Researcher: A tyrosine sits on a strand of our target, a DUF5348 domain-containing protein. How does the starting nanobody meet it?

Target: MVNIYRGTLVLNELGRYEIDGTSIYFTSGDQIEYLVNKVWKISRVEHNGEDYYLVADPGLKMLGLTARARI

Starting nanobody: EVQLVESGGGLVQPGGSLRLSCAASGRISVGAVIGWFRQAPGKGRELVASIRLSGGRTYYPDSVEGRFTISRDNAKRMVYLQMNSLRAEDTAVYYCAARDGNPYSTEWVYWGQGTQVTVSS

Computed backbone of the complex, before any changes:
């Protein structure tokens, strides 16, 4: 029932971070799983008026992270 | 943006069952919500079921609770509405619609063309 989509975050033409090679993107309020130092972390995605950020890691650049979505 | 195409409408007798399908294509957010609306002649659109694609949380108004079931198959990009115990008052055009899960916007932005359901003897 649950499908896992995994890949590198890129910026799509809507201005959202998307898992490259998929049509799955993240916007405010969405949950994301991402890889930091070989460890998977979970955060909510929010927007601060300039860019989207990870509430759990607000200084971490989202572009280029390995991420996944369960849907 | 996402494109939605409904199918499965038709003529059915009172007490009968019908399954509607909604095919989704294009870009979709993780927290997207897909809903089924209906519109009878001379009336406004009424939400009759919704499902959040992530986690599968559903909603039904009292008018259809226990009779209608929404479900999803995310691998196939499909959302279904199973309608049981159909009544004449369920006669309407049924629309599939979508919104993202952004808590600052509850607007249903994407709509299909609709599929007719007629419940008649």
């Amino acid at each position: 029932m649950v499908n896992i989509y995994r890949g590198t975050l890129v910026l799509n033409e809507l201005g959202r971070y998307e898992i490259d090679g998929t049509s799955i993107y993240f916007t405010s309020g969405d949950q994301i799983e991402y890889l930091v130092n070989k460890v998977w972390k979970i955060s909510r995605v929010e927007h601060n008026g300039e860019d989207y950020y990870l509430v759990a890691d607000p200084g971490l650049k989202m572009l280029g992270l390995t991420a996944r979505a369960r849907i | 943006e996402v494109q939605l195409v409904e199918s499965g409408g038709g003529l059915v007798q009172p007490g009968g069952s019908l399954r509607l399908s909604c095919a989704a294509s294009g870009r979709i957010s993780v927290g997207a919500v897909i809903g089924w609306f209906r519109q009878a002649p001379g009336k406004g659109r009424e939400l009759v079921a919704s499902i959040r694609l992530s986690g599968g949380r559903t909603y039904y108004p009292d008018s259809v609770e226990g009779r209608f079931t929404i479900s999803r198959d995310n691998a196939k990009r499909m959302v279904y509405l199973q309608m049981n115990s159909l009544r004449a008052e369920d006669t309407a055009v049924y629309y599939c619609a979508a919104r993202d899960g952004n808590p600052y916007s509850t607007e249903w932005v994407y709509w299909g063309q609709g599929t007719q359901v007629t419940v008649s003897s």

Modeller: All structures here are computed, and every gain, loss or tie is an estimate rather than a measurement. Numbering is sequential along each chain, and swaps are always in the binder. In CDR1, Ile28 and Val30 form backbone hydrogen bonds with that tyrosine, the target's Tyr25, and Ile28 also pairs with target Ser23. The binder's Arg27 makes salt bridges to target Glu13 and Glu18.

Researcher: What does Gly26Arg + Ile28Lys + Ser29Asp do?

Modeller: Predicted affinity decreases sharply, and no reliable pose emerges. Ser29 lay against the target's Tyr25, and an aspartate there might be repelled by target Asp30.

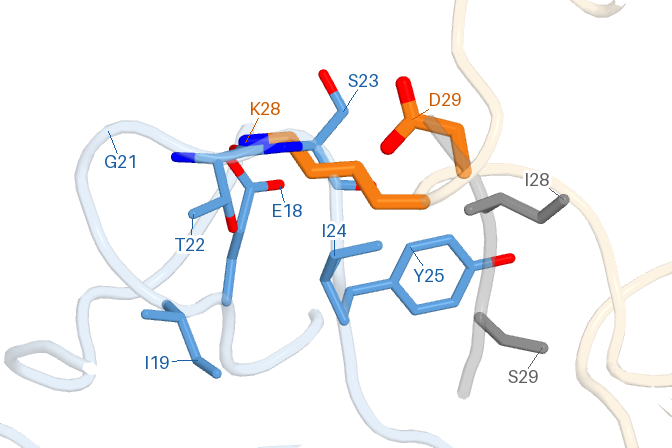
Ile28Lys and Ser29Asp, overlaid on the earlier pose near target Ser23 and Tyr25, with old side chains gray, new ones orange and target residues blue. Each close-up shows one of several predicted models, with close polar atoms joined by dashes; the text goes by what most predictions agree on, which may be fewer bonds.

Researcher: And Ser29Ile + Leu53Met + Asn102Phe?

Modeller: It is predicted to bind far worse, with no dependable placement. Leu53 and Asn102 only grazed the target, and the contacts don't reveal which swap hurts.

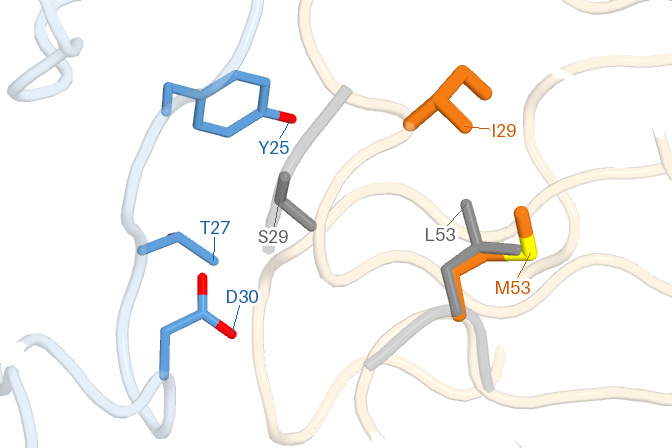
Ser29Ile and Leu53Met, overlaid on the earlier pose, with target Tyr25, Thr27 and Asp30.

Researcher: What about Gly26Tyr + Ile28Leu?

Modeller: That underperforms in silico, and its pose is uncertain. Gly26 only brushed the target's Ser23, but glycine may allow a bend that CDR1 needs.

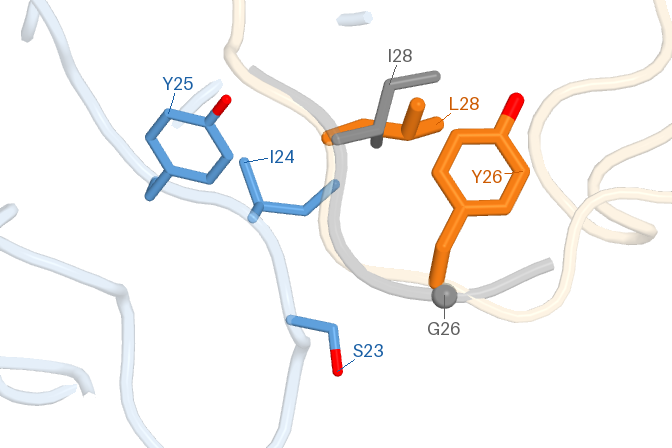
Ile28Leu and Gly26Tyr beside target Ser23, Ile24 and Tyr25.

Researcher: How does Ile28Leu + Ser29Arg + Ser54Val fare?

Modeller: Predicted affinity decreases steeply. Ser54 rested against the target's Ile71, but without a trustworthy pose I can't say what valine or the other swaps do.

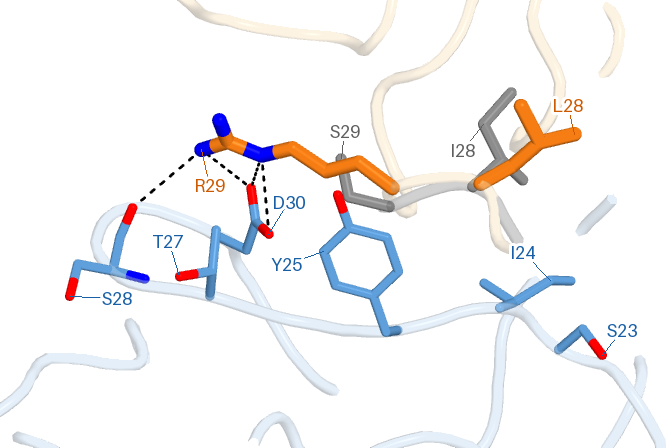
Ser29Arg and Ile28Leu with target Tyr25, Thr27 and Asp30.

Researcher: Suppose we reverse charges with Arg27Glu + Asp100Arg?

Modeller: The variant underperforms badly in silico and has no settled pose. Glutamate would face the target's Glu13 and Glu18, probably turning attraction into repulsion. Replacing Asp100, which touched target Thr27, could also contribute.

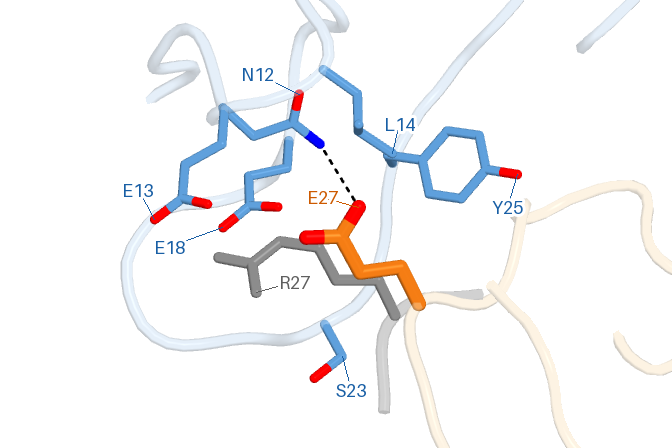
Arg27Glu with target Glu13, Leu14, Glu18 and Tyr25.

Researcher: What happens with Ser29Arg + Leu53Ile?

Modeller: Predicted affinity increases, making this the current lead. Arg29 keeps serine's contact with the target's Tyr25, reaches Thr27 and forms a salt bridge with Asp30. The binder's Val30 and Pro103 gain contacts with target Ile24 and Thr27, respectively. Position 53 still only skims target Ile71, so arginine is the likelier cause, although it didn't rescue round four.

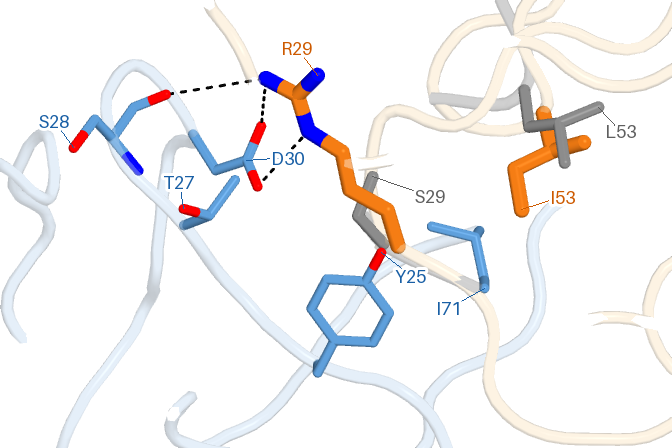
Ser29Arg and Leu53Ile with target Tyr25, Asp30 and Ile71.

Researcher: On that lead, how is Ile28Leu + Ile34Met + Asn102Asp?

Modeller: It is predicted to bind worse. Leu28 keeps the backbone bonds, and position 34 makes no lasting contact either way. Position 102 loses a faint touch on the target's Arg16, and the binder's Arg27 stops leaning on target Glu13, small changes that explain little.

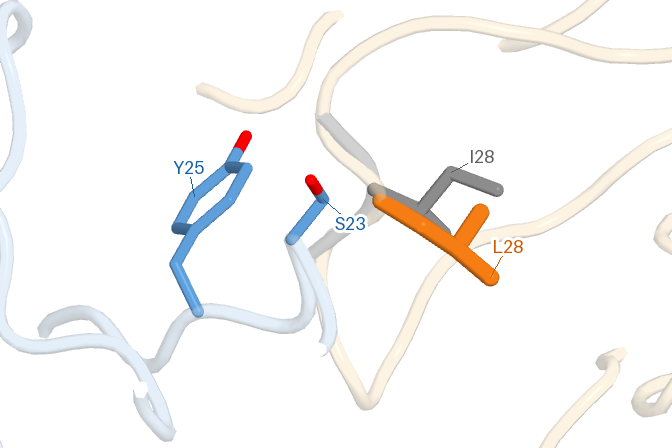
Ile28Leu beside target Ser23 and Tyr25.

Researcher: And Gly31Pro + Gly101Lys?

Modeller: Predicted affinity decreases greatly, leaving no credible pose. Both glycines lay lightly against the target. Proline might distort CDR1, while lysine would bring positive charge near target Arg16.

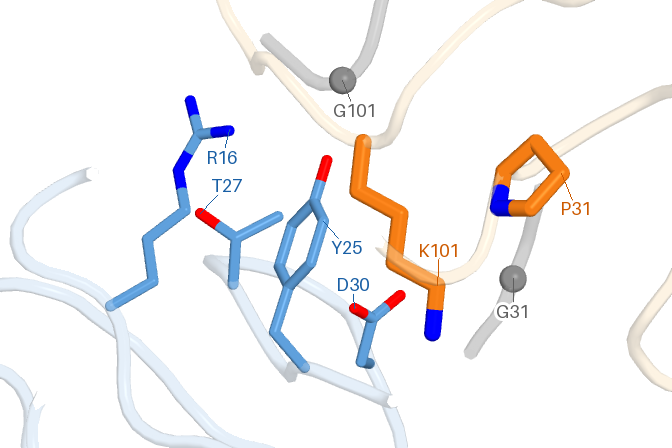
Gly101Lys and Gly31Pro, overlaid on the earlier pose, with target Arg16, Tyr25 and Asp30.

Researcher: What of Gly26Ala + Ile28Tyr + Ser54Asp?

Modeller: It underperforms the current lead by a wide margin in silico, with no clear docking position. Changes in and beside the stretch that pairs with the target's Ser23 and Tyr25 may unsettle the loop.

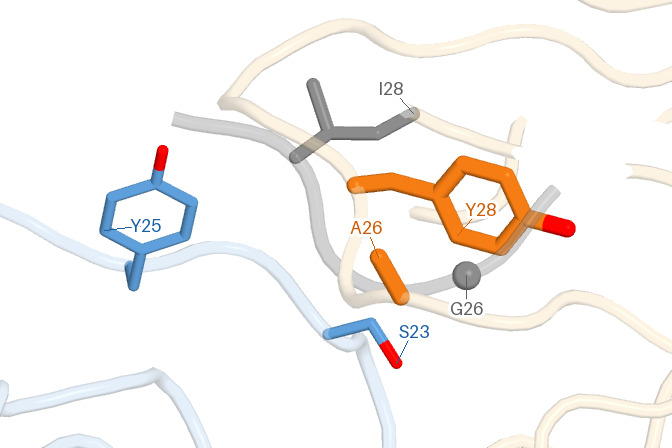
Ile28Tyr and Gly26Ala beside target Ser23 and Tyr25.

Researcher: How about Ile28Leu + Ser54Asp + Asn102Asp?

Modeller: This outperforms in silico and becomes the current lead. Leu28 preserves the backbone pairing, Asp102 stays just within reach of the target's Arg16, and both Asp54 and the binder's Val30 now sit against target Ile71. Round seven had Ile34Met in place of Ser54Asp, so the closer fit around Ile71 plausibly matters.

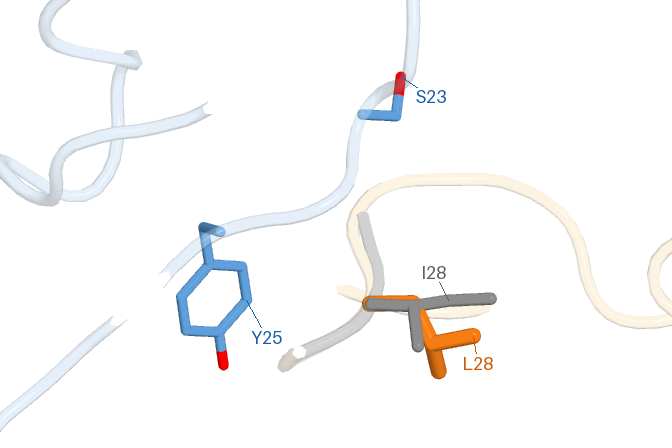
Ile28Leu with target Ser23 and Tyr25.

Researcher: Then Arg27Ser + Leu28Tyr + Pro103Ser?

Modeller: It is predicted to bind much worse, although Tyr28 keeps the backbone bonds. Ser27 retains only the target's Tyr25, giving up the Glu18 salt bridge and contacts with Glu13, Leu14 and Ser23. Ser103 loosens from target Thr27 and Ser28, and the binder's Val30 leaves target Ile71. New CDR3 contacts from Gly101 and Tyr104 apparently can't compensate.

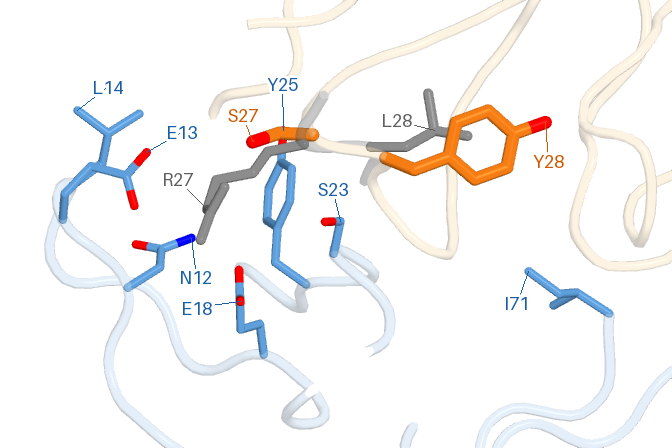
Arg27Ser and Leu28Tyr with target Leu14, Glu18, Ser23 and Tyr25.

Researcher: What does Leu28Ile + Asp54Asn give?

Modeller: A large decrease in predicted affinity, and no convincing pose. Earlier leads paired well with Ile28 and had uncharged Ser54, so the old contacts don't explain this drop.

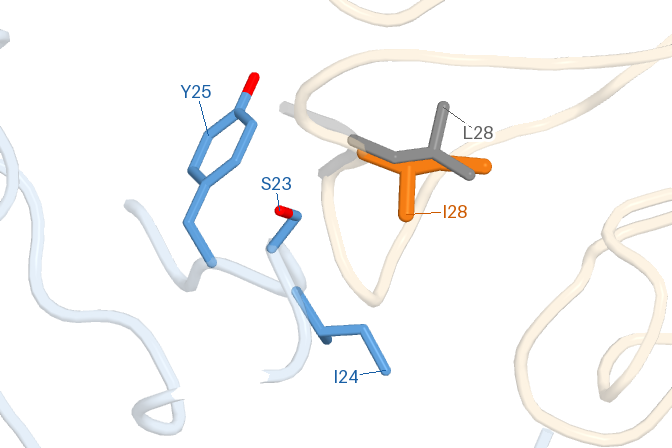
Leu28Ile beside target Ser23, Ile24 and Tyr25.

Researcher: And Gly26Leu + Val30Pro?

Modeller: That is predicted to bind far worse and can't be placed reliably. Val30 nestled among the target's Ile24, Phe26, Asp30 and Ile71 while bonding to Tyr25's backbone. Proline lacks an amide hydrogen and could disrupt that pairing, though Gly26 is lost too.

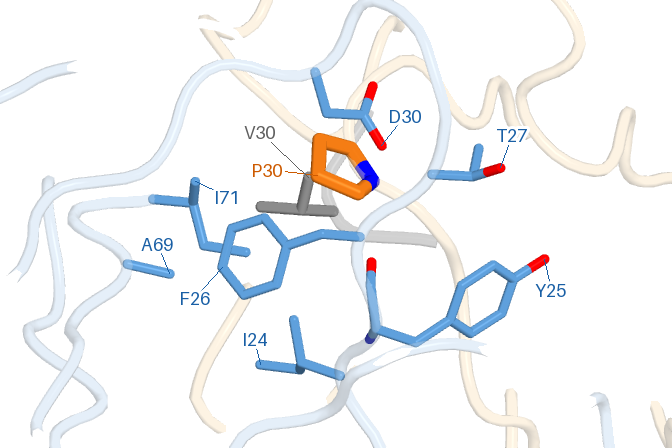
Val30Pro, overlaid on the earlier pose, with target Ile24, Tyr25, Phe26 and Ile71.

Researcher: How does Arg27Tyr + Ile53Leu + Gly101Leu compare?

Modeller: In silico, it underperforms heavily. Tyr27 lies against the target's Asn12, Leu14, Ser23 and Tyr25 but can't form the Glu18 salt bridge, suggesting that bulk doesn't replace charge. Leu53 still only grazes target Ile71, the binder's Val30 loses that contact, and Leu101 finds no stable partner.

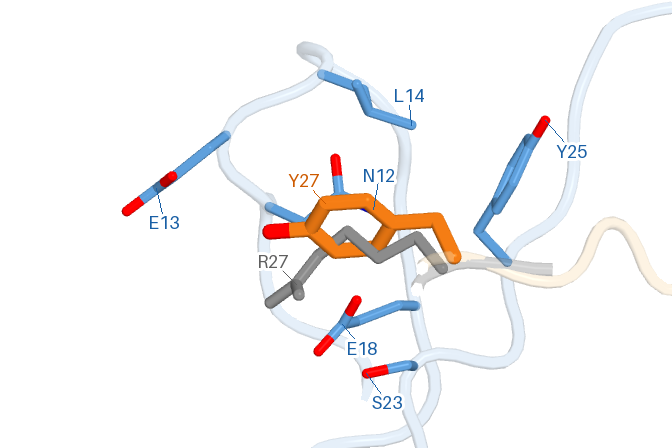
Arg27Tyr with target Asn12, Leu14, Glu18 and Tyr25.

Researcher: What about Gly31Ser + Ile34Met + Arg57Gly?

Modeller: It is predicted to bind better and takes over as the current lead. Gly31 had no lasting contact by this stage, whereas Ser31 hydrogen-bonds to the target's Asp30, a natural partner for a hydroxyl. The binder's Arg72 gains a bond to target Ile71's backbone, while Asp54 slips off that residue. Positions 34 and 57 stay clear of the target, but indirect effects are possible.

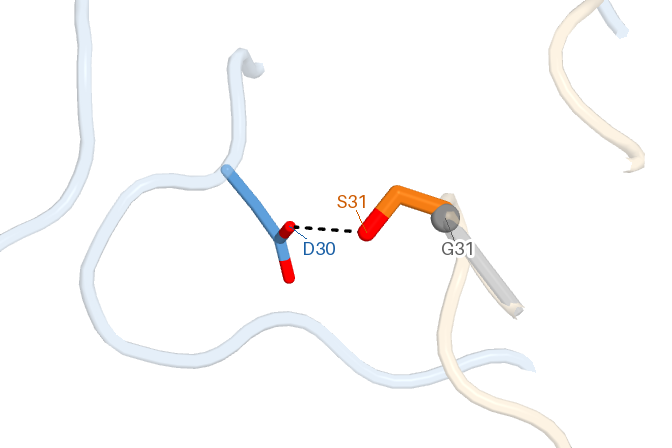
Gly31Ser beside target Asp30.

Researcher: And Arg27Met + Val30Gly + Gly101Ala?

Modeller: Predicted affinity decreases drastically, with no well-defined pose. Methionine can't form a salt bridge with the target's Glu18, and glycine removes the side chain that met target Ile24, Phe26 and Ile71. Either could be costly.

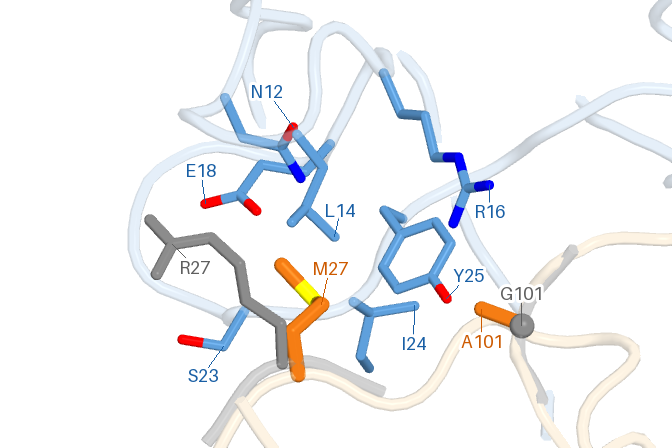
Arg27Met and Gly101Ala, overlaid on the earlier pose, with target Arg16, Glu18 and Tyr25.

Researcher: What happens with Leu28His + Arg29Lys + Ile53Leu?

Modeller: It underperforms severely in silico, and its position is unresolved. Arg29 bridged to the target's Asp30 and hydrogen-bonded to Ser28's backbone. Lysine keeps the charge but may not manage both, and histidine could disturb the neighbouring backbone pairing.

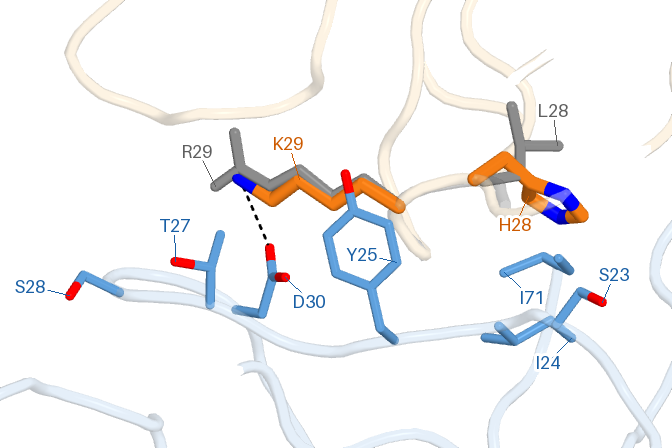
Arg29Lys and Leu28His with target Tyr25, Ser28 and Asp30.

Researcher: Which design is best overall?

Modeller: The round fifteen lead, carrying Ile28Leu + Ser29Arg + Gly31Ser + Ile34Met + Leu53Ile + Ser54Asp + Arg57Gly + Asn102Asp. It is predicted to bind far better than the start, with a confidently modelled interface.

Final nanobody: EVQLVESGGGLVQPGGSLRLSCAASGRLRVSAVMGWFRQAPGKGRELVASIRIDGGGTYYPDSVEGRFTISRDNAKRMVYLQMNSLRAEDTAVYYCAARDGDPYSTEWVYWGQGTQVTVSS

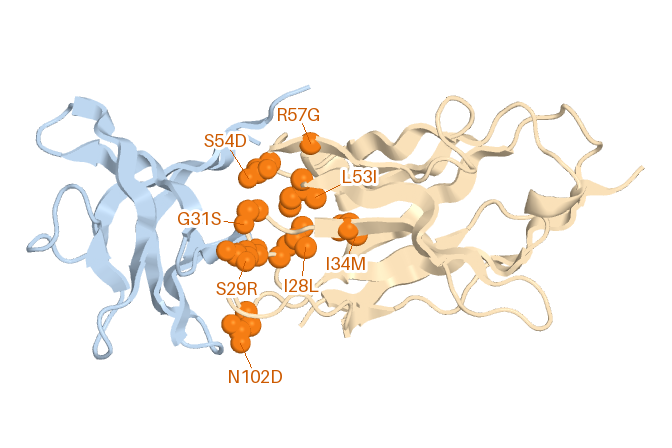
The final complex, with the target pale blue, the binder pale orange and side chains that differ from the start as orange spheres.

Researcher: So what does this target want from a binder?

Modeller: The predictions favor a CDR1 that pairs with the backbone of the target's Ser23 and Tyr25, through leucine or isoleucine at binder position 28 and valine at 30. That valine also suits the hydrophobic patch of target Ile24, Phe26 and Ile71. They favor arginines at binder positions 27 and 29, facing target Glu18 and Asp30, and a small hydrogen-bond donor at 31. Around the edges, the binder's Pro103 rests on target Thr27 and Ser28, while framework Arg72, Asn74 and Ala75 hold target Ile71 or Tyr5.

They disfavor acidic residues at binder positions 27 and 29, proline at 30 or 31, and replacing Arg27, Val30, Gly26 or Gly101. Since swaps always came in groups, these preferences are inferences from shared patterns.